# A nanobody against a bacterial NifU domain protein

The target was a bacterial NIF system FeS cluster assembly NifU C-terminal domain-containing protein.

Target sequence: MKWFKKDEVDPAEAGPLFREVKDAITDVQAYARSHGGEIQLVGVSDEGDVKIKLNGACNGCPLSDITLRQGIETQLKQLVPGVRKVTQVL

Starting nanobody, numbered sequentially along the chain: EVQLVESGGGLVQAGGSLGLSCSASGLDFSDYTFGWYRQAPGKQREFVARIGFNGRTNYADTVKGRFTISRDNAKNTVYLQMNSLKPEDTAVYYCSSLDFLGQEYWGQGTLVTVSS

The predicted pose of the binder on its target:
């Protein structure tokens, strides 16, 4: 399993899954920011695993983080069929 | 109560254009994504187009380059502009919405008939 991390990825070497996820997060970010939060893309594996950080109003609220992660996963799977799961990292 | 109401369907000749509208009520429009689906007689409902929270779009391959989905948050309305219509585009077109957690809502549909 190969990971493409946002800050470490050479744009010429980024796979289409990473680029699709990055684009899709831009759209979902509008929702997160309207509710006081922010999504940081940490990395995308070539198997469709996505790691994110959540910043803002829901930081430190376990139930709210669980709900936001589940919604982000739902939205990313709709926008990028190759997405398998989304996990939050601290 | 969330309600989606499609309009703009009708009869059009092949090669023509038609614009569909979907008015949404009972929801905070900007908190939803929207889509268009269609169902021809005797066939399964199929995906046509989707528009995200900030306007990112996706299209079925069969309509790419011919159809355009858009949204107007100020008017609580989603549009589907259909150009270069073919008889194969004949179907009932349904507007759908999806909240952040995946709850779906559906309109009643509007009939589009494309004659040769």
């Amino acid at each position: 399993m190969k990971w493409f991390k946002k800050d470490e990825v050479d744009p010429a070497e980024a796979g289409p899954l990473f680029r699709e996820v990055k684009d899709a997060i831009t759209d979902v970010q509008a929702y997160a920011r309207s509710h006081g939060g922010e999504i940081q893309l940490v990395g995308v594996s070539d198997e469709g695993d996505v790691k994110i950080k959540l910043n803002g109003a829901c930081n430190g609220c376990p139930l709210s983080d669980i709900t936001l992660r589940q919604g982000i996963e739902t939205q990313l799977k709709q926008l990028v069929p190759g997405v398998r799961k989304v996990t939050q990292v601290l | 109560e969330v309600q989606l109401v499609e309009s703009g369907g009708g009869l059009v000749q092949a090669g023509g254009s038609l614009g569909l509208s979907c008015s949404a009520s009972g929801l905070d429009f900007s908190d939803y994504t929207f889509g268009w689906y269609r169902q021809a007689p005797g066939k399964q409902r199929e995906f046509v187009a989707r528009i995200g929270f900030n306007g990112r779009t996706n299209y079925a391959d069969t309509v790419k380059g011919r159809f355009t989905i858009s949204r107007d948050n100020a008017k609580n309305t989603v549009y589907l502009q259909m150009n270069s219509l073919k008889p194969e585009d004949t179907a009932v077109y349904y507007c759908s919405s999806l909240d952040f957690l995946g709850q779906e809502y559906w309109g009643q549909g509007t009939l589009v008939t494309v004659s040769s």

Every structure and effect described here came from a structure prediction model, and no binding was measured.

## CDR2 and CDR3 around target Tyr31 and Gln75

Candidate 1 made the swaps Phe53Leu/Phe100Asp in the starting nanobody. Phe53, in CDR2, had rested against target Tyr31 and Gln75, with a backbone hydrogen bond to Asp27. Phe100, in CDR3, had packed among target Tyr31, Leu68, Gly71, Ile72 and Gln75, its backbone bonded to Gln75.

The candidate was predicted to bind far worse, and no reliable complex emerged. Burying a carboxylate among largely nonpolar groups was probably costly, although the loss of the ring at 53 may also have mattered.

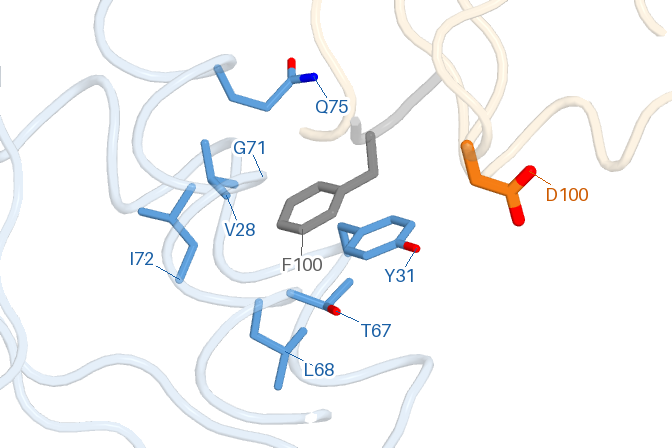
Phe100Asp overlaid on the parent's pose near target Tyr31, Leu68 and Ile72, with the old side chain gray, the new one orange and target residues blue. In every panel, a dashed line is a polar contact in that particular model; the text goes by what most predictions agree on, which may be fewer bonds.

Candidate 2 carried Phe100Met alone, replacing the ring between target Tyr31 and Ile72 with a flexible, nonpolar chain. It underperformed by a wide margin in silico and could not be placed with confidence. Hydrophobicity alone seemed insufficient here, perhaps because the site favored a flat, rigid ring.

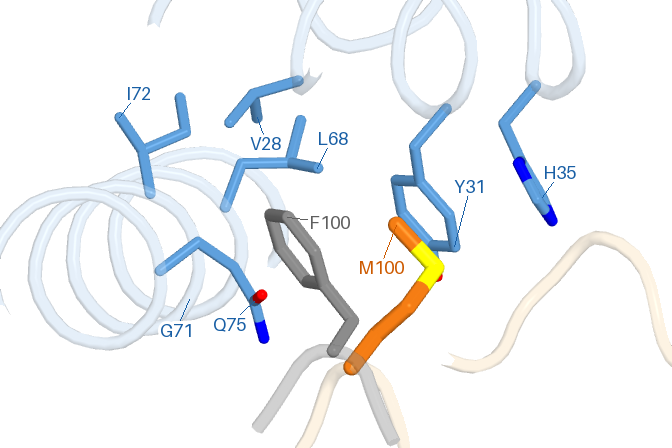
Phe100Met overlaid on the parent's pose, among target Tyr31, Leu68 and Ile72.

Candidate 3 combined Phe53Tyr/Asn58Gln in CDR2. Phe53 had lain against target Tyr31 and Gln75, while Asn58 had only grazed target Leu79.

The modelled interaction got stronger, and this candidate became the parent. Tyr53 kept the old contacts and added a hydrogen bond to target Gln75. The longer Gln58 packed against target Leu79 and bonded to its backbone. These gains plausibly outweighed the loss of a binder Arg50 hydrogen bond and of binder Leu98 packing, both at target Gln78, but neither swap could be credited separately.

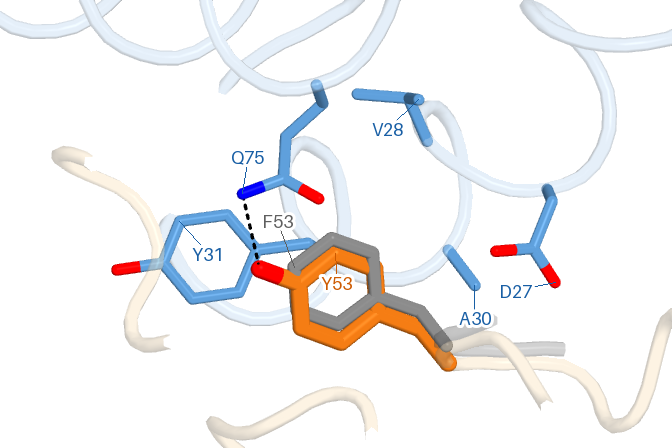
Phe53Tyr beside target Asp27, Tyr31 and Gln75.

Candidate 4 introduced Tyr53Leu/Leu101Ala. Tyr53 had engaged target Asp27, Tyr31 and Gln75, and Leu101, in CDR3, had leaned on target Thr67. Predicted binding was far worse than the parent's, with no dependable pose. Both swaps removed packing surface, and either could have been responsible.

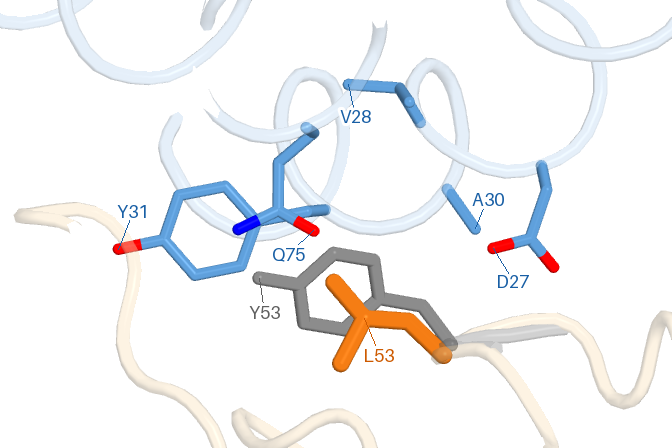
Tyr53Leu overlaid on the parent's pose, near target Asp27, Tyr31 and Gln75.

Candidate 5 paired Arg56Lys/Leu98Phe. Arg56, in CDR2, had packed along target Asp23 and Asp27 and formed a salt bridge with Asp23. Leu98, in CDR3, had only brushed target Gln75 and Gln78.

The pair underperformed badly in silico, leaving the binding mode uncertain. Lysine kept the charge but lacked arginine's broad, flat end, and phenylalanine may have crowded its neighbors. The effects could not be separated.

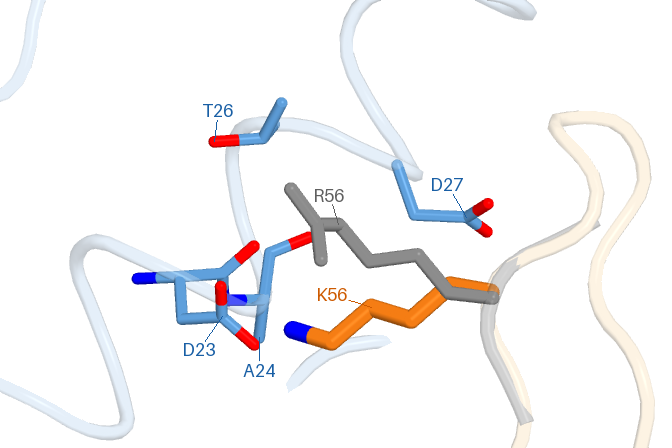
Arg56Lys overlaid on the parent's pose, beside target Asp23 and Asp27.

Candidate 6 carried Tyr53Phe/Phe100Leu. Tyr53 had hydrogen-bonded to target Gln75, and Phe100 had occupied the site lined by target Tyr31, Leu68 and Ile72. The modelled interaction got much weaker, and no trustworthy pose remained. Since the starting design had accommodated Phe53, the smaller, branched Leu100 was the likelier cause.

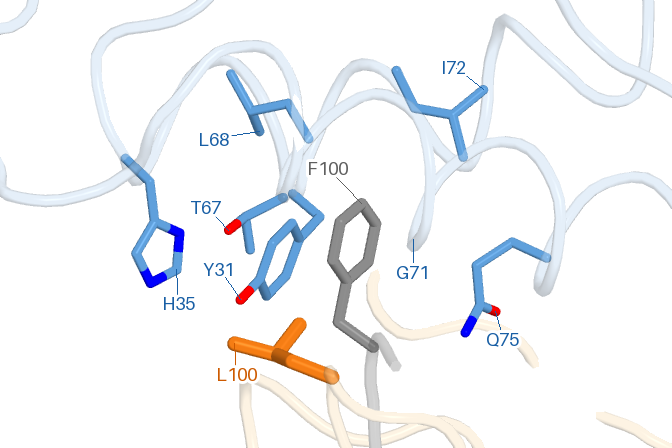
Phe100Leu overlaid on the parent's pose, among target Tyr31, Leu68, Ile72 and Gln75.

Candidate 7, Phe100Tyr, added just a hydroxyl to the ring that sat against target Leu68, Gly71 and Ile72. It was predicted to bind far worse, and the model found no convincing placement. The site may have offered neither room nor a hydrogen-bond partner for the hydroxyl. Even a close chemical relative could not stand in for phenylalanine.

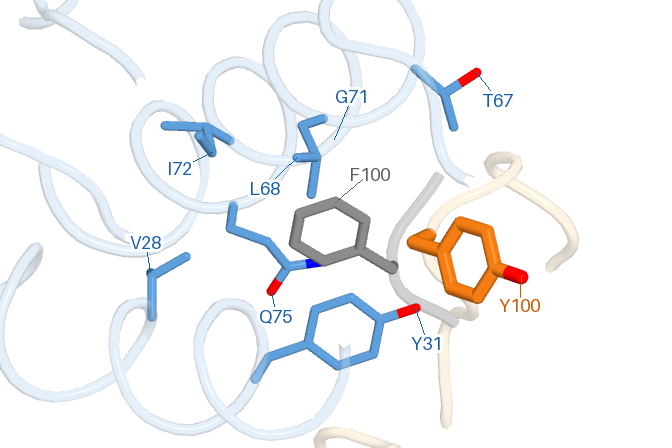
Phe100Tyr overlaid on the parent's pose, near target Val28, Tyr31, Leu68 and Ile72.

## The flanking residues of the three loops

Candidate 8, Leu98Ala, trimmed a side chain that had made only glancing contact with target Gln75 and Gln78. It underperformed the parent in silico.

Ala98 had no lasting contact with the target. Binder Phe100 gained packing against target Val28, but binder Arg50 lost its hydrogen bond to the backbone of target Gln78. Leu98 may therefore have helped position its neighbors despite touching little itself.

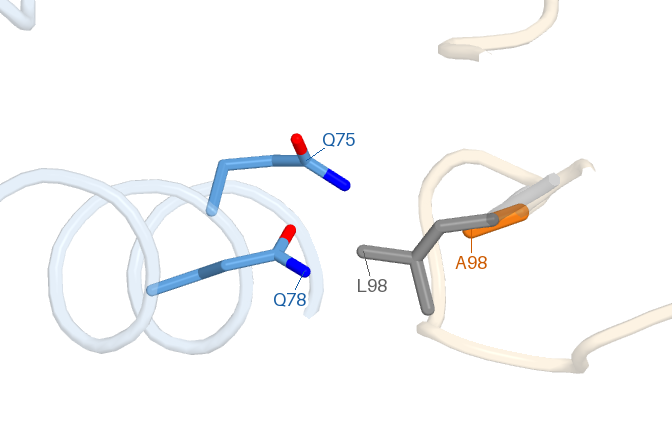
Leu98Ala near target Gln75 and Gln78.

Candidate 9 made the swaps Tyr53Leu/Arg56Tyr. Tyr53 had packed against target Tyr31 and Gln75, and Arg56 had paired with target Asp23. The modelled interaction weakened sharply, with no reliable arrangement of the chains. Every candidate containing Leu53 had now fared poorly, which cast suspicion on the missing ring and left Tyr56 itself unjudged.

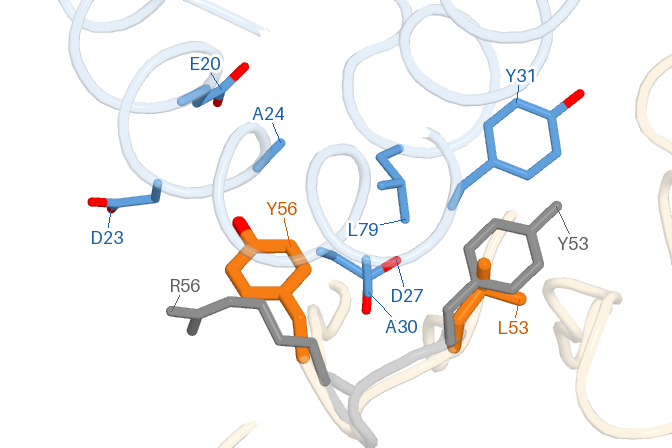
Arg56Tyr and Tyr53Leu, with target Asp23, Asp27, Tyr31 and Leu79.

Candidate 10 changed CDR1 with Asp31Ala/Thr33Tyr. Binder Asp31 had packed against the target's Tyr31, and Thr33 had lightly touched target Gln75 and Gln78. This candidate was predicted to bind much worse, and its pose was uncertain. A bulky ring at 33 may have obstructed the target's approach, though the trimmed contact at binder position 31 was another possible cause.

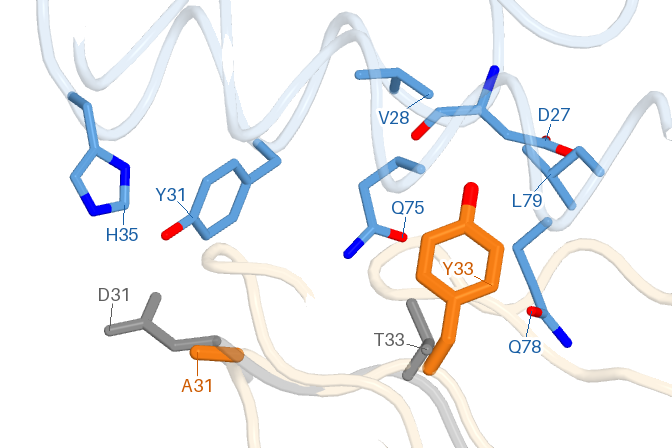
Thr33Tyr and Asp31Ala, with target Tyr31, Gln75 and Gln78.

Candidate 11 combined Gly55Asp/Arg56Gln in CDR2. Gly55 had just reached target Asp27, while Arg56 had lain along target Asp23 and Asp27. It underperformed heavily in silico and yielded no credible complex. Together the swaps made the loop more negative opposite an acidic patch, so repulsion was plausible. Replacing glycine may also have strained the turn.

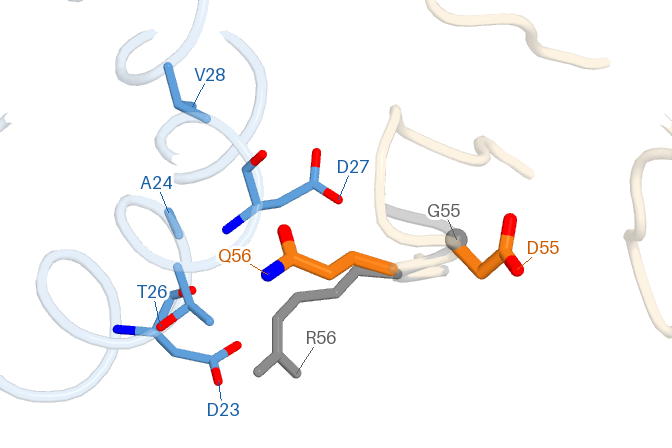
Arg56Gln and Gly55Asp overlaid on the parent's pose, facing target Asp23 and Asp27.

Candidate 12, Leu101Tyr, enlarged the CDR3 side chain that had rested on target Thr67. Predicted binding became far worse. Tyr101 touched target Thr67 and also Gly71, but the whole nanobody shifted. The ring probably could not fit without disturbing the rest of the interface, so added contact did not mean a better fit.

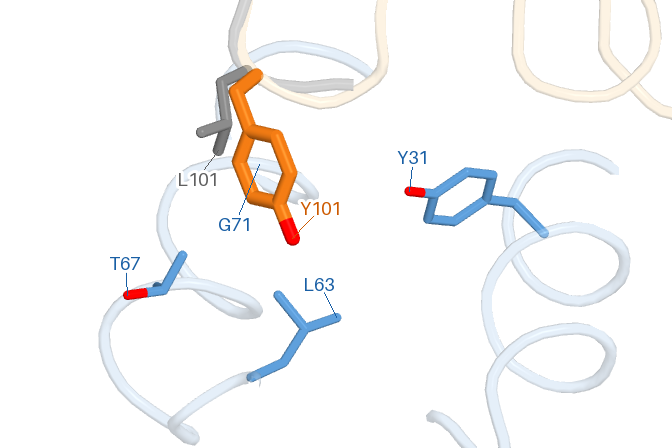
Leu101Tyr beside target Thr67 and Gly71.

Candidate 13 carried Arg56Lys/Leu101Met, altering the partners of target Asp23 and Thr67, respectively. The modelled interaction got far weaker, and the nanobody could not be docked reliably. Both swaps preserved chemical class while changing shape, which suggested that shape mattered at one or both positions.

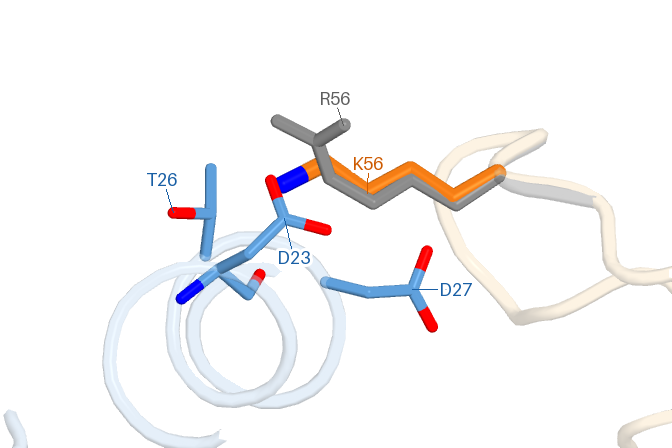
Arg56Lys overlaid on the parent's pose, near target Asp23, Thr26 and Asp27.

Candidate 14 introduced Asp31Tyr/Gln58Thr. Binder Asp31 had contacted target Tyr31, and Gln58 had packed against target Leu79 and bonded to its backbone. The candidate greatly underperformed in silico, with no well-defined pose. A ring at binder position 31 may have been too large, or the branched threonine may have suited position 58 poorly.

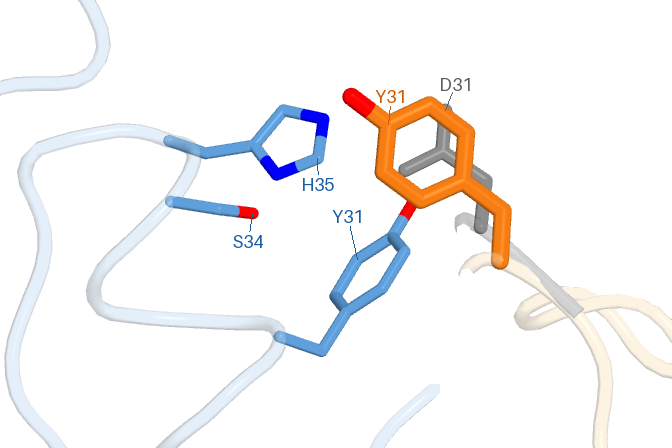
Asp31Tyr near target Tyr31, Ser34 and His35.

## The CDR3 backbone and the CDR2 edge near target Leu79

Candidate 15 made the single swap Asp99Ser in CDR3. Asp99 had engaged the target only through a backbone hydrogen bond to Gln75.

It was predicted to bind better and became the parent, retaining Tyr53 and Gln58. Ser99 made the same backbone bond, so the contacts did not explain the gain. Removing a charge or easing the loop's conformation were possible reasons.

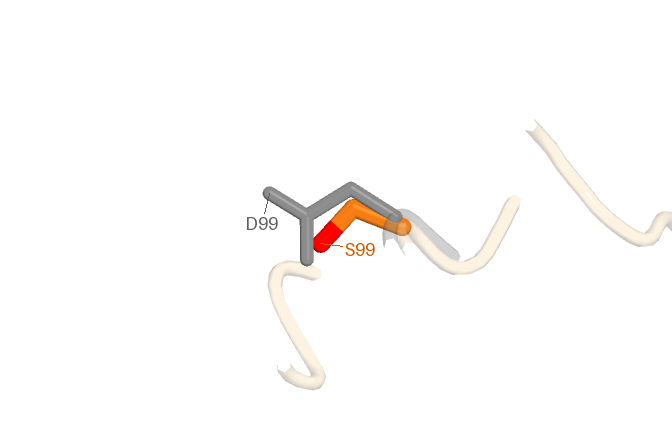
Asp99Ser, with no target residue close enough to be drawn.

Candidate 16 paired Phe100Arg/Gly102Lys. Phe100 had filled the site between target Tyr31 and Ile72, and Gly102 had skimmed target Thr74. Against the new parent, the modelled interaction was much weaker and the pose unresolved. A charged arginine probably suited the nonpolar site poorly, although Lys102 could have contributed.

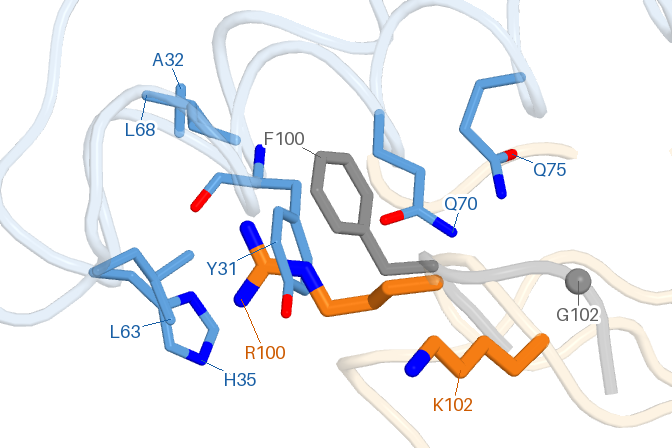
Phe100Arg and Gly102Lys overlaid on the parent's pose, near target Tyr31, Leu68 and Gln75.

Candidate 17 combined Arg56Tyr/Gln58Asn, the latter restoring the starting residue. Arg56 had packed along target Asp23 and Asp27 and formed the Asp23 salt bridge, while Gln58 had held target Leu79.

This candidate outperformed the parent in silico and replaced it. Tyr56 spread across target Asp23, Ala24, Asp27 and Leu79, with a backbone hydrogen bond to Asp27, whereas Asn58 only grazed target Leu79 and Pro81. Binder Thr33 gained a hydrogen bond to target Gln75, and binder Arg50 bonded to target Gln78 and packed against Leu79.

Broader packing apparently more than repaid the lost salt bridge, though the swaps shared the credit. The result also pointed to Leu53 as the likelier problem in candidate 9.

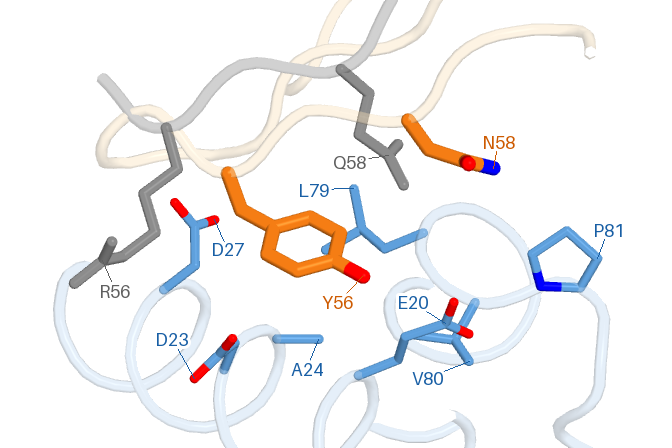
Arg56Tyr and Gln58Asn, with target Asp23, Ala24, Asp27, Leu79 and Pro81.

## The whole interface

Candidate 17 was the best design overall. It differed from the start by Phe53Tyr/Arg56Tyr/Asp99Ser, had a confidently modelled interface, and was predicted to bind far better than the starting nanobody.

Final sequence: EVQLVESGGGLVQAGGSLGLSCSASGLDFSDYTFGWYRQAPGKQREFVARIGYNGYTNYADTVKGRFTISRDNAKNTVYLQMNSLKPEDTAVYYCSSLSFLGQEYWGQGTLVTVSS

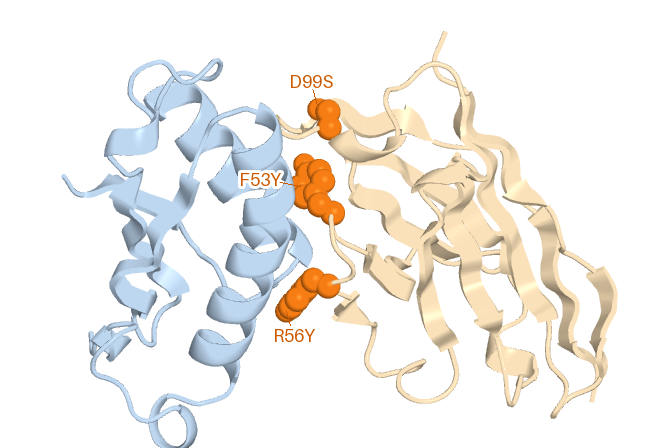
The final complex, with the target pale blue, the binder pale orange and side chains that differ from the start as orange spheres.

In CDR3, the predictions favored phenylalanine at 100, set among helical target residues Tyr31, Leu68, Gly71, Ile72 and Gln75. Methionine and tyrosine each fared much worse alone, as did aspartate, leucine and arginine in combinations. Around it, they favored a small, neutral serine at 99, leucine over alanine at 98, and leucine over tyrosine at 101.

In CDR2, they favored an aromatic ring at 53 against target Tyr31 and Gln75, and tyrosine at 56, paired with Asn58, reaching from target Asp23 to Leu79. The backbone of binder residues 53 to 56 hydrogen-bonded to target Asp27, while binder Thr33 and Arg50 supplied polar partners for target Gln75 and Gln78. The Asp23 salt bridge was dispensable.

The clearest things to avoid in the predictions were replacing Phe100 and putting a bulky ring at 101. On weaker evidence from paired swaps, they also disfavored leucine at 53, lysine at 56, large rings at binder positions 31 and 33, and added negative charge facing target Asp23 and Asp27.